User: What surface does this nanobody cover on its target, a polymerase nucleotidyl transferase domain-containing protein?

Target: MIKPKKIKVIIKRISEKIQREYRPQKIILFGSYAWGKPGRYSDIDLFIIKKTKARHIDRSIEIRKILTKENGMVGLDPIVYTPDETDHRLRIGDDFIRKIMAKGMVLYG

Starting nanobody: QVQLQESGGGLVQAGGSLRLSCAASGSTSNIDLMGWYRQAPGKQREFVAISTSNLRYYAGSVKGRFTISRDNAKNTVYLQMNSLEPEDTAVYYCNVLDGDDSYWGQGTQVTVSA

This is the structural model for those sequences.
């Protein structure tokens, strides 16, 4: 398990690089590092709201490319929705998105 | 069991303002998210705004005109609606997430006349 203070520094660096190079509207940390008990191999789970026409798979690829140097030995699991996709998920009552909004840690936006 | 009481709806002219309130009562110790949805006649219900301890998030159609706020001591959420237009006419519903359980109010009518 990565020490809590070290993981906070890594998450901060990742967030800042995404802000600078991807320019999203919002970044929210969720999952074990936000509300759970992270294990030795837990991924950093990020929910990112970005206005884009790119397909879902291409968004994830772009984030991973941006973070190649910052990714280091910590796993990263980015999910990128557009504002419209986020609004739709909230409209239909998606429990996953609602939990992220309720209990996630806002890193940017 | 959470009970929701909405208030503040009514008839207003275009360009005007209204403030909606939703008070939550009952077993309210774990309210994580409070928010507003709306449904116009013949349309699907749509998301308006949510408030959590960490964020406030708005639908694109109301951003800049509506403001959600929350009084945690009273377990009450507010929706300040400014620059109202006829397309904002709808029944507005309060929604609460308390742990894994979602609760809905009965709705309050907002009518915006030209």
């Amino acid at each position: 398990m990565i020490k809590p203070k070290k993981i906070k520094v890594i998450i901060k660096r990742i967030s800042e690089k995404i802000q600078r190079e991807y320019r999203p509207q919002k970044i929210i940390l969720f999952g074990s590092y936000a509300w759970g008990k992270p294990g030795r191999y837990s991924d950093i789970d990020l929910f990112i709201i970005k206005k884009t026409k790119a397909r879902h798979i291409d968004r994830s690829i772009e984030i991973r490319k941006i973070l190649t140097k910052e990714n280091g030995m910590v796993g990263l699991d980015p999910i990128v929705y557009t504002p419209d996709e986020t609004d739709h998920r909230l409209r239909i009552g998606d429990d996953f998105i609602r939990k992220i909004m309720a209990k996630g840690m806002v890193l940017y936006g | 069991q959470v009970q929701l009481q909405e208030s503040g709806g009514g008839l207003v002219q275009a360009g005007g303002s209204l403030r909606l309130s939703c008070a939550a009562s009952g077993s309210t110790s774990n309210i994580d998210l409070m928010g507003w949805y709306r449904q116009a006649p013949g349309k699907q219900r749509e998301f308006v705004a949510i408030s959590t301890s960490n964020l406030r998030y708005y639908a694109g159609s109301v951003k800049g005109r509506f403001t959600i706020s929350r009084d945690n001591a009273k377990n009450t959420v507010y929706l300040q609606m400014n620059s109202l237009e006829p397309e904002d006419t709808a029944v507005y519903y309060c929604n609460v997430l308390d742990g894994d359980d979602s609760y809905w109010g009965q709705g309050t009518q907002v009518t915006v006349s030209a």

Reply: It covers a mostly helical patch, where the target's nonpolar Leu90, Met101 and Ala102 lie alongside charged Asp87, Arg91 and Arg98. The binder's CDR2 loop and framework supply most of the contacts. Numbering is sequential along each chain, with no antibody scheme. All structures and effects here are computed, not measured experimentally.

User: Does p.Leu55Phe/p.Tyr57Glu/p.Val96Leu/p.Ser102Gly outperform the starting design?

Reply: In CDR2, Leu55 rests on target Met101 and Val106, while Tyr57 lies against target Lys26, Ile49, Thr86, Leu90 and Met101 and hydrogen-bonds to Asp87. In CDR3, Val96 has no stable contact and Ser102 grazes target Arg98. The mutant is predicted to underperform, and has no reliable placement. Putting a charge into Tyr57's largely nonpolar site may hurt, but no mutation is isolated.

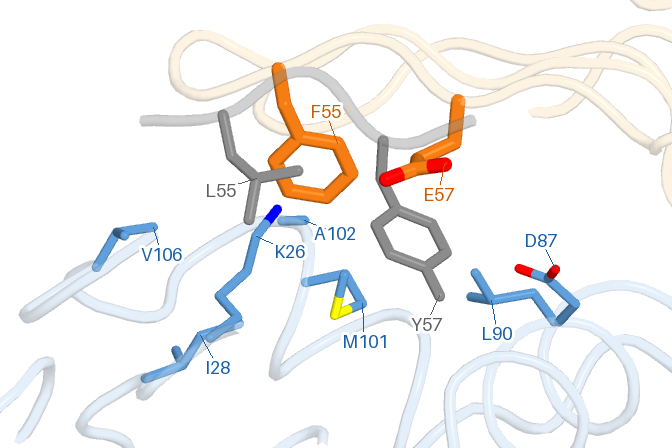
Binder p.Tyr57Glu/p.Leu55Phe near target Leu90, Met101 and Val106, with old side chains gray, new ones orange and target residues blue. Dashes in these pictures mark polar contacts in a single prediction; a bond that most other predictions lack is treated as absent in the text.

User: How would you categorise the effect of p.Ile50Ala/p.Leu55Ile/p.Val96Leu/p.Ser102Asp?

Reply: Ile50 in CDR2 sits against target Leu90 and Met101, and the other positions start as just described. The set is predicted to reduce affinity. Its bound arrangement is uncertain, though alanine could leave a gap over those nonpolar side chains.

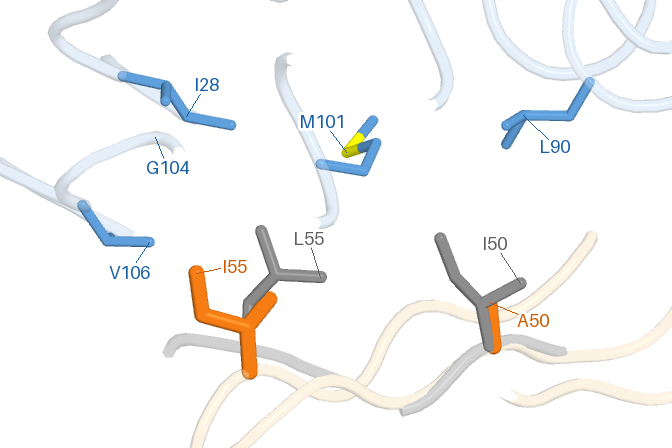
Binder p.Leu55Ile/p.Ile50Ala, overlaid on the earlier pose, near target Leu90, Met101 and Val106.

User: What's the binding verdict on p.Ile50Val/p.Tyr57Trp/p.Tyr58Ser/p.Val96Pro?

Reply: Binder Ile50 and Tyr57 share target Leu90 and Met101, Tyr58 in CDR2 brushes target Asp87, and Val96 has no steady partner. The verdict is unfavourable, with weaker predicted binding. No dependable pose emerges. Resizing the CDR2 side chains may spoil their fit, or proline may distort CDR3.

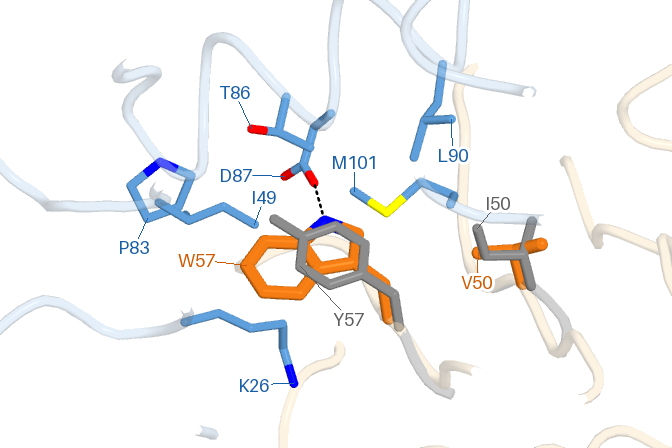
Binder p.Tyr57Trp/p.Ile50Val near target Asp87, Leu90 and Met101.

User: Is p.Thr52Asp/p.Leu97Met favourable or unfavourable for binding?

Reply: Thr52 in CDR2 touches target Met101 and Ala102 and hydrogen-bonds to the Met101 backbone. Leu97 in CDR3 only skims target Arg98 and Ala102. The pair is predicted to be unfavourable, so the start remains the running best. The new contacts are unresolved, but aspartate lacks threonine's hydroxyl donor and methyl group, which may both matter here.

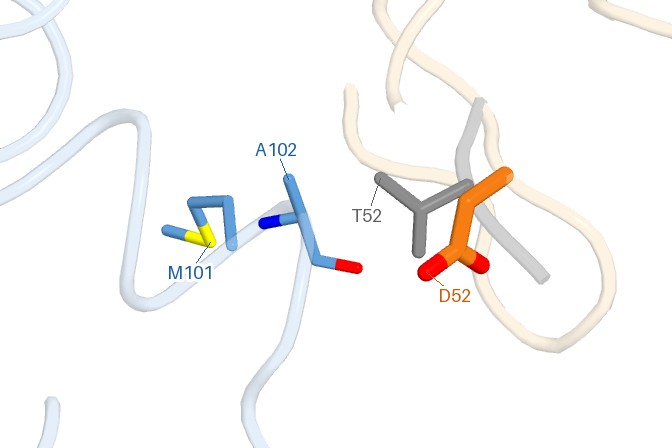
Binder p.Thr52Asp, overlaid on the earlier pose, beside target Met101 and Ala102.

User: Any binding benefit from p.Leu97Tyr/p.Ser102Glu?

Reply: Both original CDR3 residues sit at the fringe of target Arg98. There is a predicted benefit, and this mutant becomes the running best. Tyr97 now lies against Arg98, and Glu102 forms a salt bridge with it. Binder Leu33 shifts from target Ala102 to Arg98, binder Asn54 gains a hydrogen bond to the Ala102 backbone, and binder Asn95 loses its bond to Arg98. Better engagement of the arginine probably explains the gain, though this pair alone cannot apportion the credit.

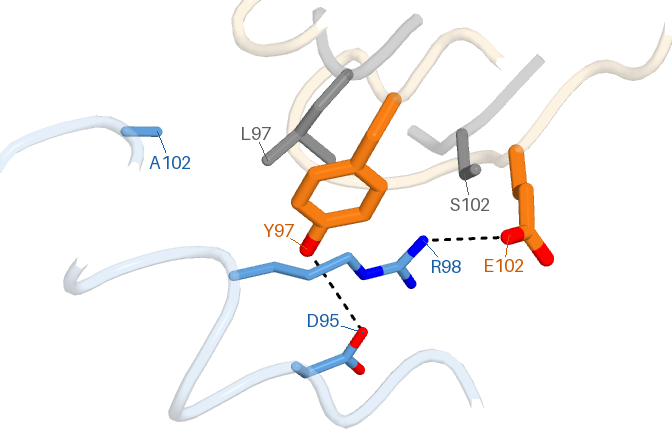
Binder p.Leu97Tyr/p.Ser102Glu near target Asp95, Arg98 and Ala102.

User: Does p.Thr52Tyr/p.Tyr57Asn give better affinity than the running best?

Reply: Binder Thr52 holds the backbone of target Met101, and Tyr57 spans the patch around target Leu90. Predicted affinity is far poorer, with no trustworthy placement. A ring may crowd position 52, while asparagine may be too small and polar for position 57.

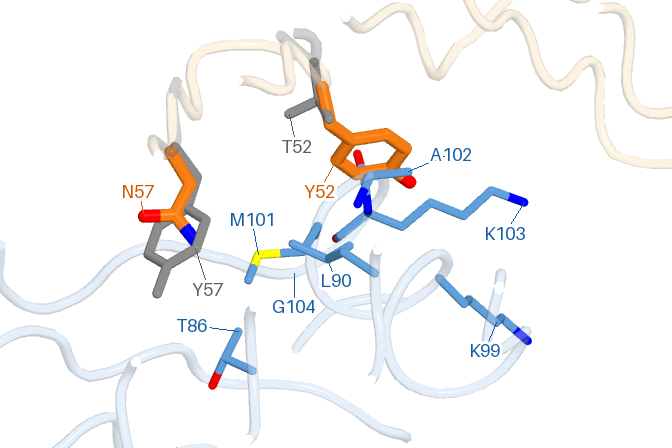
Binder p.Tyr57Asn/p.Thr52Tyr, overlaid on the earlier pose, near target Leu90, Met101 and Ala102.

User: Does p.Tyr57Lys outperform the running best?

Reply: The tyrosine covers target Ile49, Leu90 and Met101 and also touches Lys26. The mutant is predicted to underperform by a wide margin. Its contacts are uncertain, but lysine offers no flat ring and could be repelled by target Lys26.

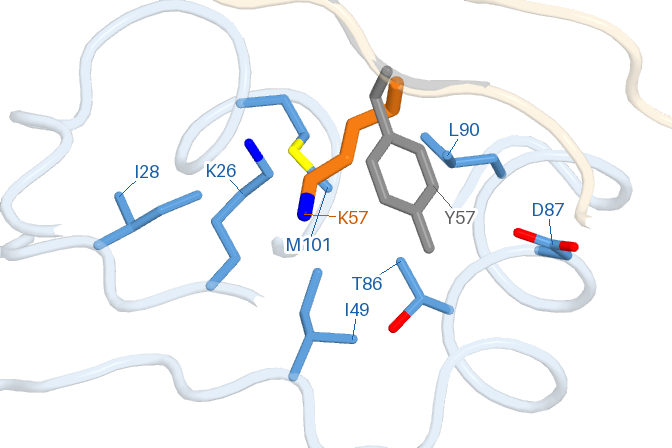
Binder p.Tyr57Lys, overlaid on the earlier pose, near target Lys26, Asp87 and Leu90.

User: Is p.Ile50Phe/p.Tyr58His affinity-enhancing, affinity-reducing or neutral?

Reply: Binder Ile50 meets target Leu90 and Met101, whereas Tyr58 hardly reaches target Asp87. The pair is computed to be strongly affinity-reducing and yields no convincing pose. Phenylalanine may be too bulky here, although the histidine could contribute.

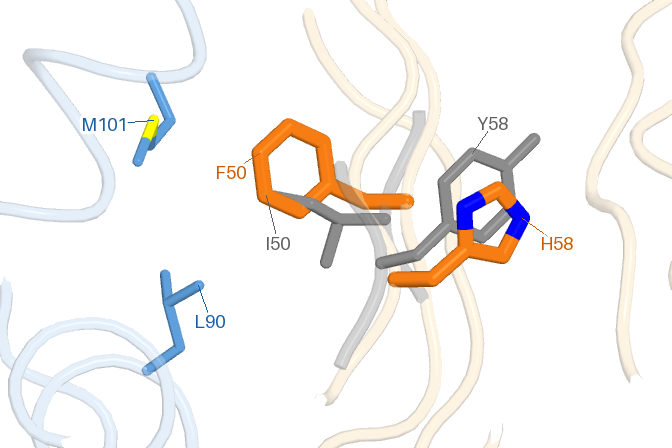
Binder p.Ile50Phe/p.Tyr58His with target Leu90 and Met101.

User: What's the verdict on p.Leu55Gly?

Reply: This CDR2 leucine covers target Met101 and Val106. The verdict is unfavourable, with much weaker predicted binding. The complex is poorly defined, but glycine probably both removes nonpolar contact and loosens the loop.

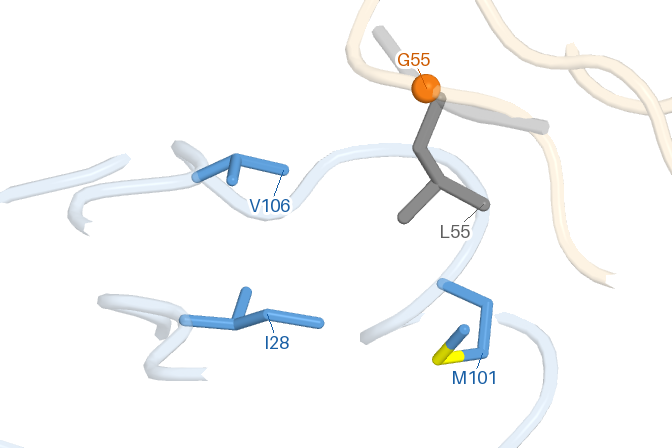
Binder p.Leu55Gly near target Ile28, Met101 and Val106.

User: State whether p.Asp32Val/p.Ile50Leu is favourable for binding.

Reply: Asp32 in CDR1 grazes target Ala102 and Lys103, and Ile50 rests on target Leu90 and Met101. The prediction is unfavourable. Val32 settles against Ala102 and Leu50 keeps isoleucine's partners, but binder Leu33 loses target Arg98, Thr52 stops packing against target Met101, and Asn54 loses its bond to target Ala102. The mutations may nudge their neighbours out of place, outweighing the added contact.

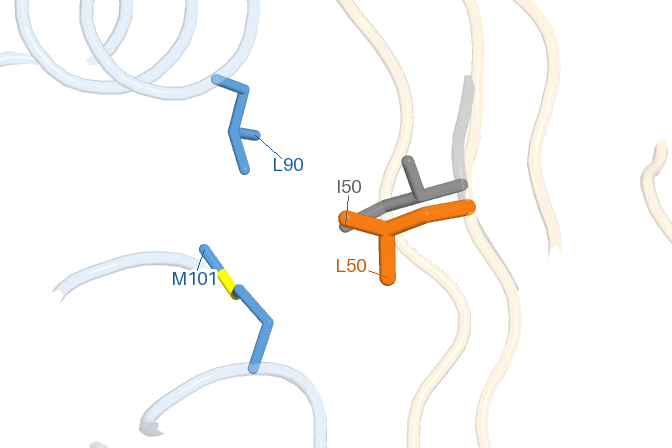
Binder p.Ile50Leu beside target Leu90 and Met101.

User: Any binding benefit from p.Leu33Ile?

Reply: In the running best, this CDR1 leucine leans on target Arg98. There is a large predicted benefit, and the mutation is carried forward. Ile33 reaches both Arg98 and Ala102 on the target, although framework Tyr37 stops packing against target Leu90. Branching closer to the backbone seems to fit this spot better without changing side-chain size.

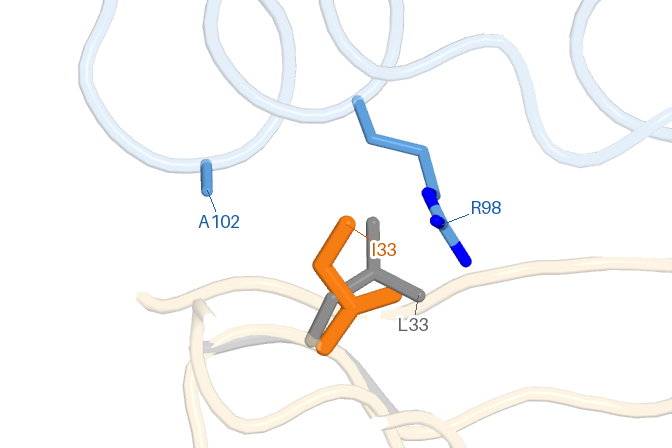
Binder p.Leu33Ile beside target Arg98 and Ala102.

User: Does p.Tyr57Leu give better affinity than this running best?

Reply: Tyr57 still lies against target Lys26, Ile49, Thr86, Leu90 and Met101, now without the Asp87 hydrogen bond. Predicted affinity is far poorer, and the mutant cannot be placed with confidence. Nonpolar character alone seems insufficient, perhaps because leucine cannot span what the ring covers.

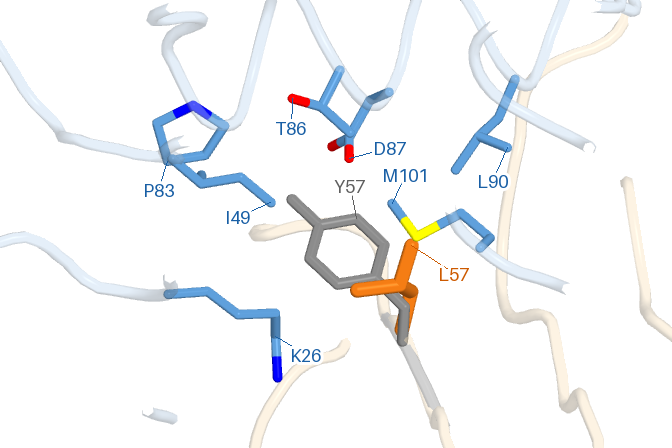
Binder p.Tyr57Leu, overlaid on the earlier pose, near target Ile49, Leu90 and Met101.

User: Does p.Leu55Val/p.Tyr57Val outperform the running best?

Reply: The original residues both touch target Met101, with Leu55 extending to target Val106. The mutant is expected to underperform badly. No clear pose results, but the shorter valines plausibly fall short of this surface.

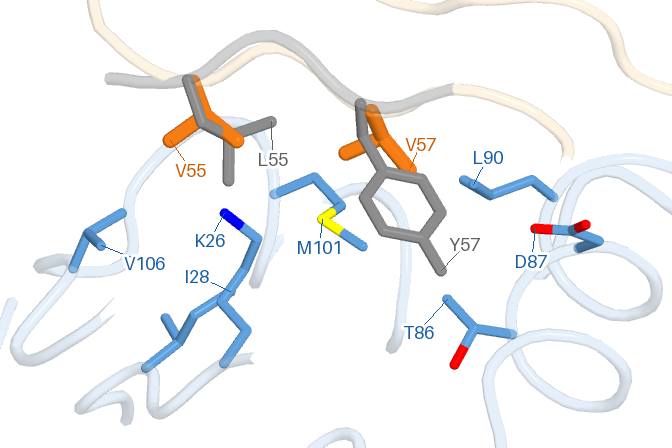
Binder p.Tyr57Val/p.Leu55Val, overlaid on the earlier pose, near target Leu90, Met101 and Val106.

User: Categorise p.Ser53Thr/p.Tyr57Leu by its effect on affinity.

Reply: Ser53 in CDR2 only brushes target Ala102, while Tyr57 makes its broad contact around target Leu90. The pair is predicted to be strongly affinity-reducing, with unresolved contacts. Since p.Tyr57Leu fares similarly alone, losing the ring is probably explanation enough.

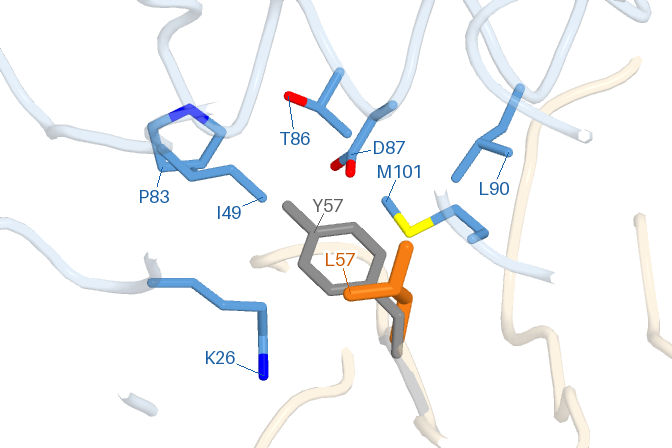
Binder p.Tyr57Leu, overlaid on the earlier pose, near target Lys26, Thr86 and Leu90.

User: What's the binding verdict on p.Ser53Arg?

Reply: The serine has just that glancing contact with target Ala102. The verdict is unfavourable, with weaker modelled binding. Arg53 finds no lasting partner on the target, so the contacts do not really explain the loss.

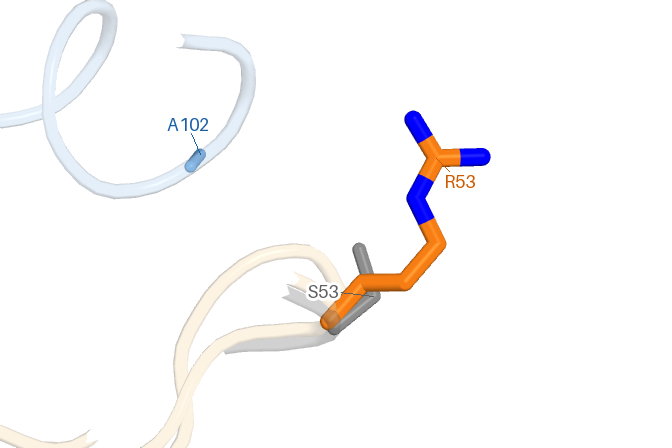
Binder p.Ser53Arg with target Ala102.

User: Is p.Tyr97Leu favourable or unfavourable?

Reply: Tyr97 in CDR3 lies against target Arg98. Restoring leucine looks neutral in the predictions, and the running best keeps tyrosine. Leu97 also rests on Arg98, though binder Asp32 loses contact with target Ala102. The ring appears dispensable, which suggests that Glu102 accounts for the earlier paired gain, with the caveat that Ile33 is now present.

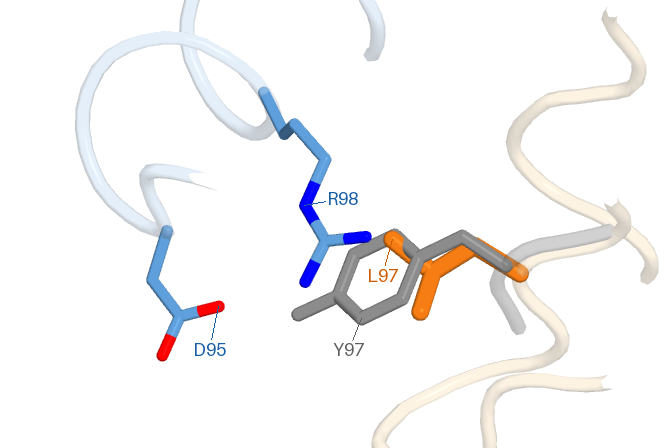
Binder p.Tyr97Leu near target Asp95 and Arg98.

User: Any binding benefit from p.Asn54Gln/p.Leu55Trp?

Reply: Asn54 in CDR2 hydrogen-bonds to the target backbone at Ala102 and Gly104, and Leu55 covers target Met101 and Val106. The pair is a major predicted liability, with no reliable pose. Glutamine may overshoot those backbone bonds, or tryptophan may be too large for its site.

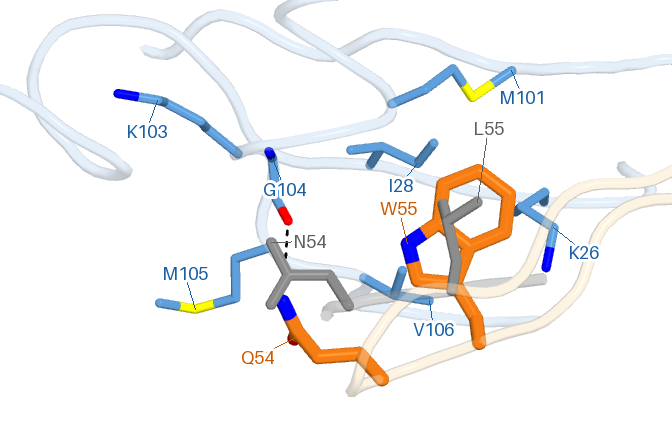
Binder p.Leu55Trp/p.Asn54Gln near target Met101, Gly104 and Val106.

User: Does p.Ile33Asp give better affinity than the running best?

Reply: Ile33 sits against target Arg98 and Ala102. Computed affinity is far poorer, and the new contacts are uncertain. Although an acid near arginine might seem attractive, this position apparently needs nonpolar packing, and partly burying a carboxylate would be costly.

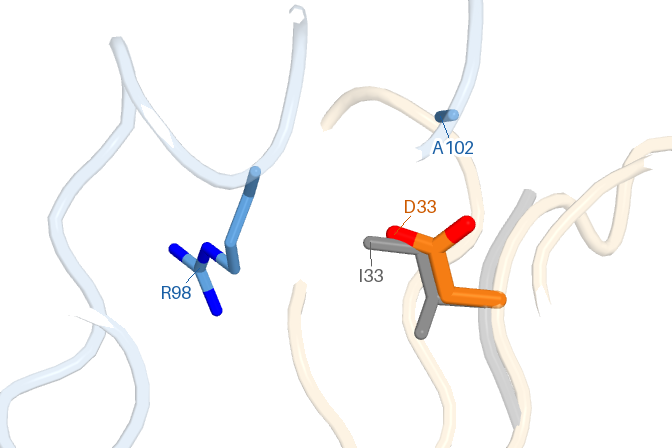
Binder p.Ile33Asp, overlaid on the earlier pose, beside target Arg98 and Ala102.

User: Does p.Leu55Met/p.Arg56Asn/p.Tyr58Pro/p.Tyr97Leu outperform the running best?

Reply: In CDR2, Leu55 touches target Met101 and Val106, Arg56 has no stable partner, and Tyr58 skims target Asp87. In CDR3, Tyr97 rests on target Arg98. The mutant is predicted to outperform, and becomes the running best. Met55 keeps leucine's partners and also reaches target Ile28. Asn56, Pro58 and Leu97 have much the same contacts as their predecessors, while binder Asp32 loses target Ala102. Methionine's longer, flexible chain is a plausible cause, but effects of Asn56 or Pro58 on charge or backbone shape cannot be excluded.

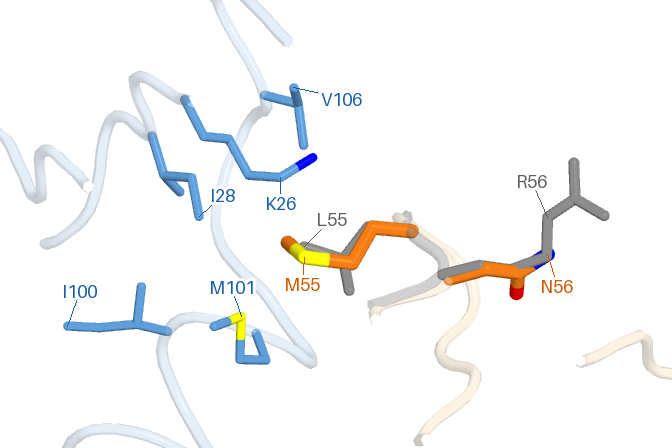
Binder p.Leu55Met/p.Arg56Asn near target Ile28, Met101 and Val106.

User: Which design is best overall?

Reply: The best predicted design is: QVQLQESGGGLVQAGGSLRLSCAASGSTSNIDIMGWYRQAPGKQREFVAISTSNMNYPAGSVKGRFTISRDNAKNTVYLQMNSLEPEDTAVYYCNVLDGDDEYWGQGTQVTVSA

It carries p.Leu33Ile/p.Leu55Met/p.Arg56Asn/p.Tyr58Pro/p.Ser102Glu, with position 97 back to leucine. It is predicted to bind far better than the start, and its interface is modelled with confidence.

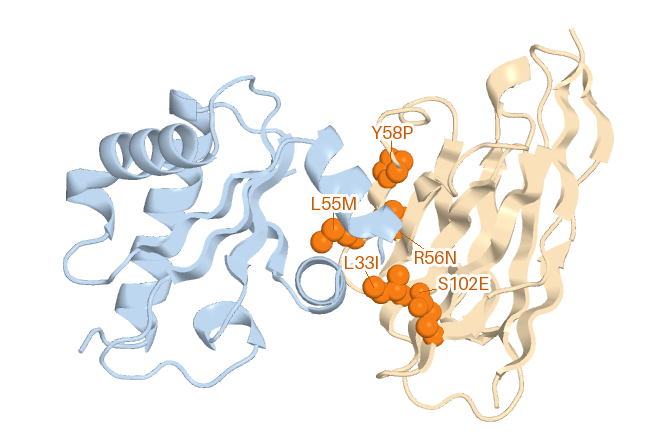
The whole final complex, with the target pale blue, the binder pale orange and side chains that differ from the start as orange spheres.

User: What does this target want from a binder?

Reply: The predictions favour closely fitted CDR2 side chains around target Leu90 and Met101. That means tyrosine at binder position 57, isoleucine at 50, and methionine or leucine at 55. Every mutant replacing Tyr57 or Ile50 fares worse, although Ile50 is never changed alone. The binder's small polar Thr52 and Asn54 bond to the target backbone at Met101, Ala102 and Gly104. Framework Tyr37, Phe47 and Gly60 hold the target helix bearing Asp87, Leu90 and Arg91, but their importance is untested.

Around target Arg98, the predictions favour isoleucine at binder position 33, which also reaches target Ala102, and probably glutamate at 102 for a salt bridge. Either leucine or tyrosine serves at 97.

On the evidence of single mutations, they disfavour aspartate at 33, arginine at 53, glycine at 55, and lysine or leucine at 57. Combined mutations also caution, less directly, against aromatic rings at 50, 52 and 55. Shape appears to matter alongside polarity, since even leucine and isoleucine are not interchangeable at position 33.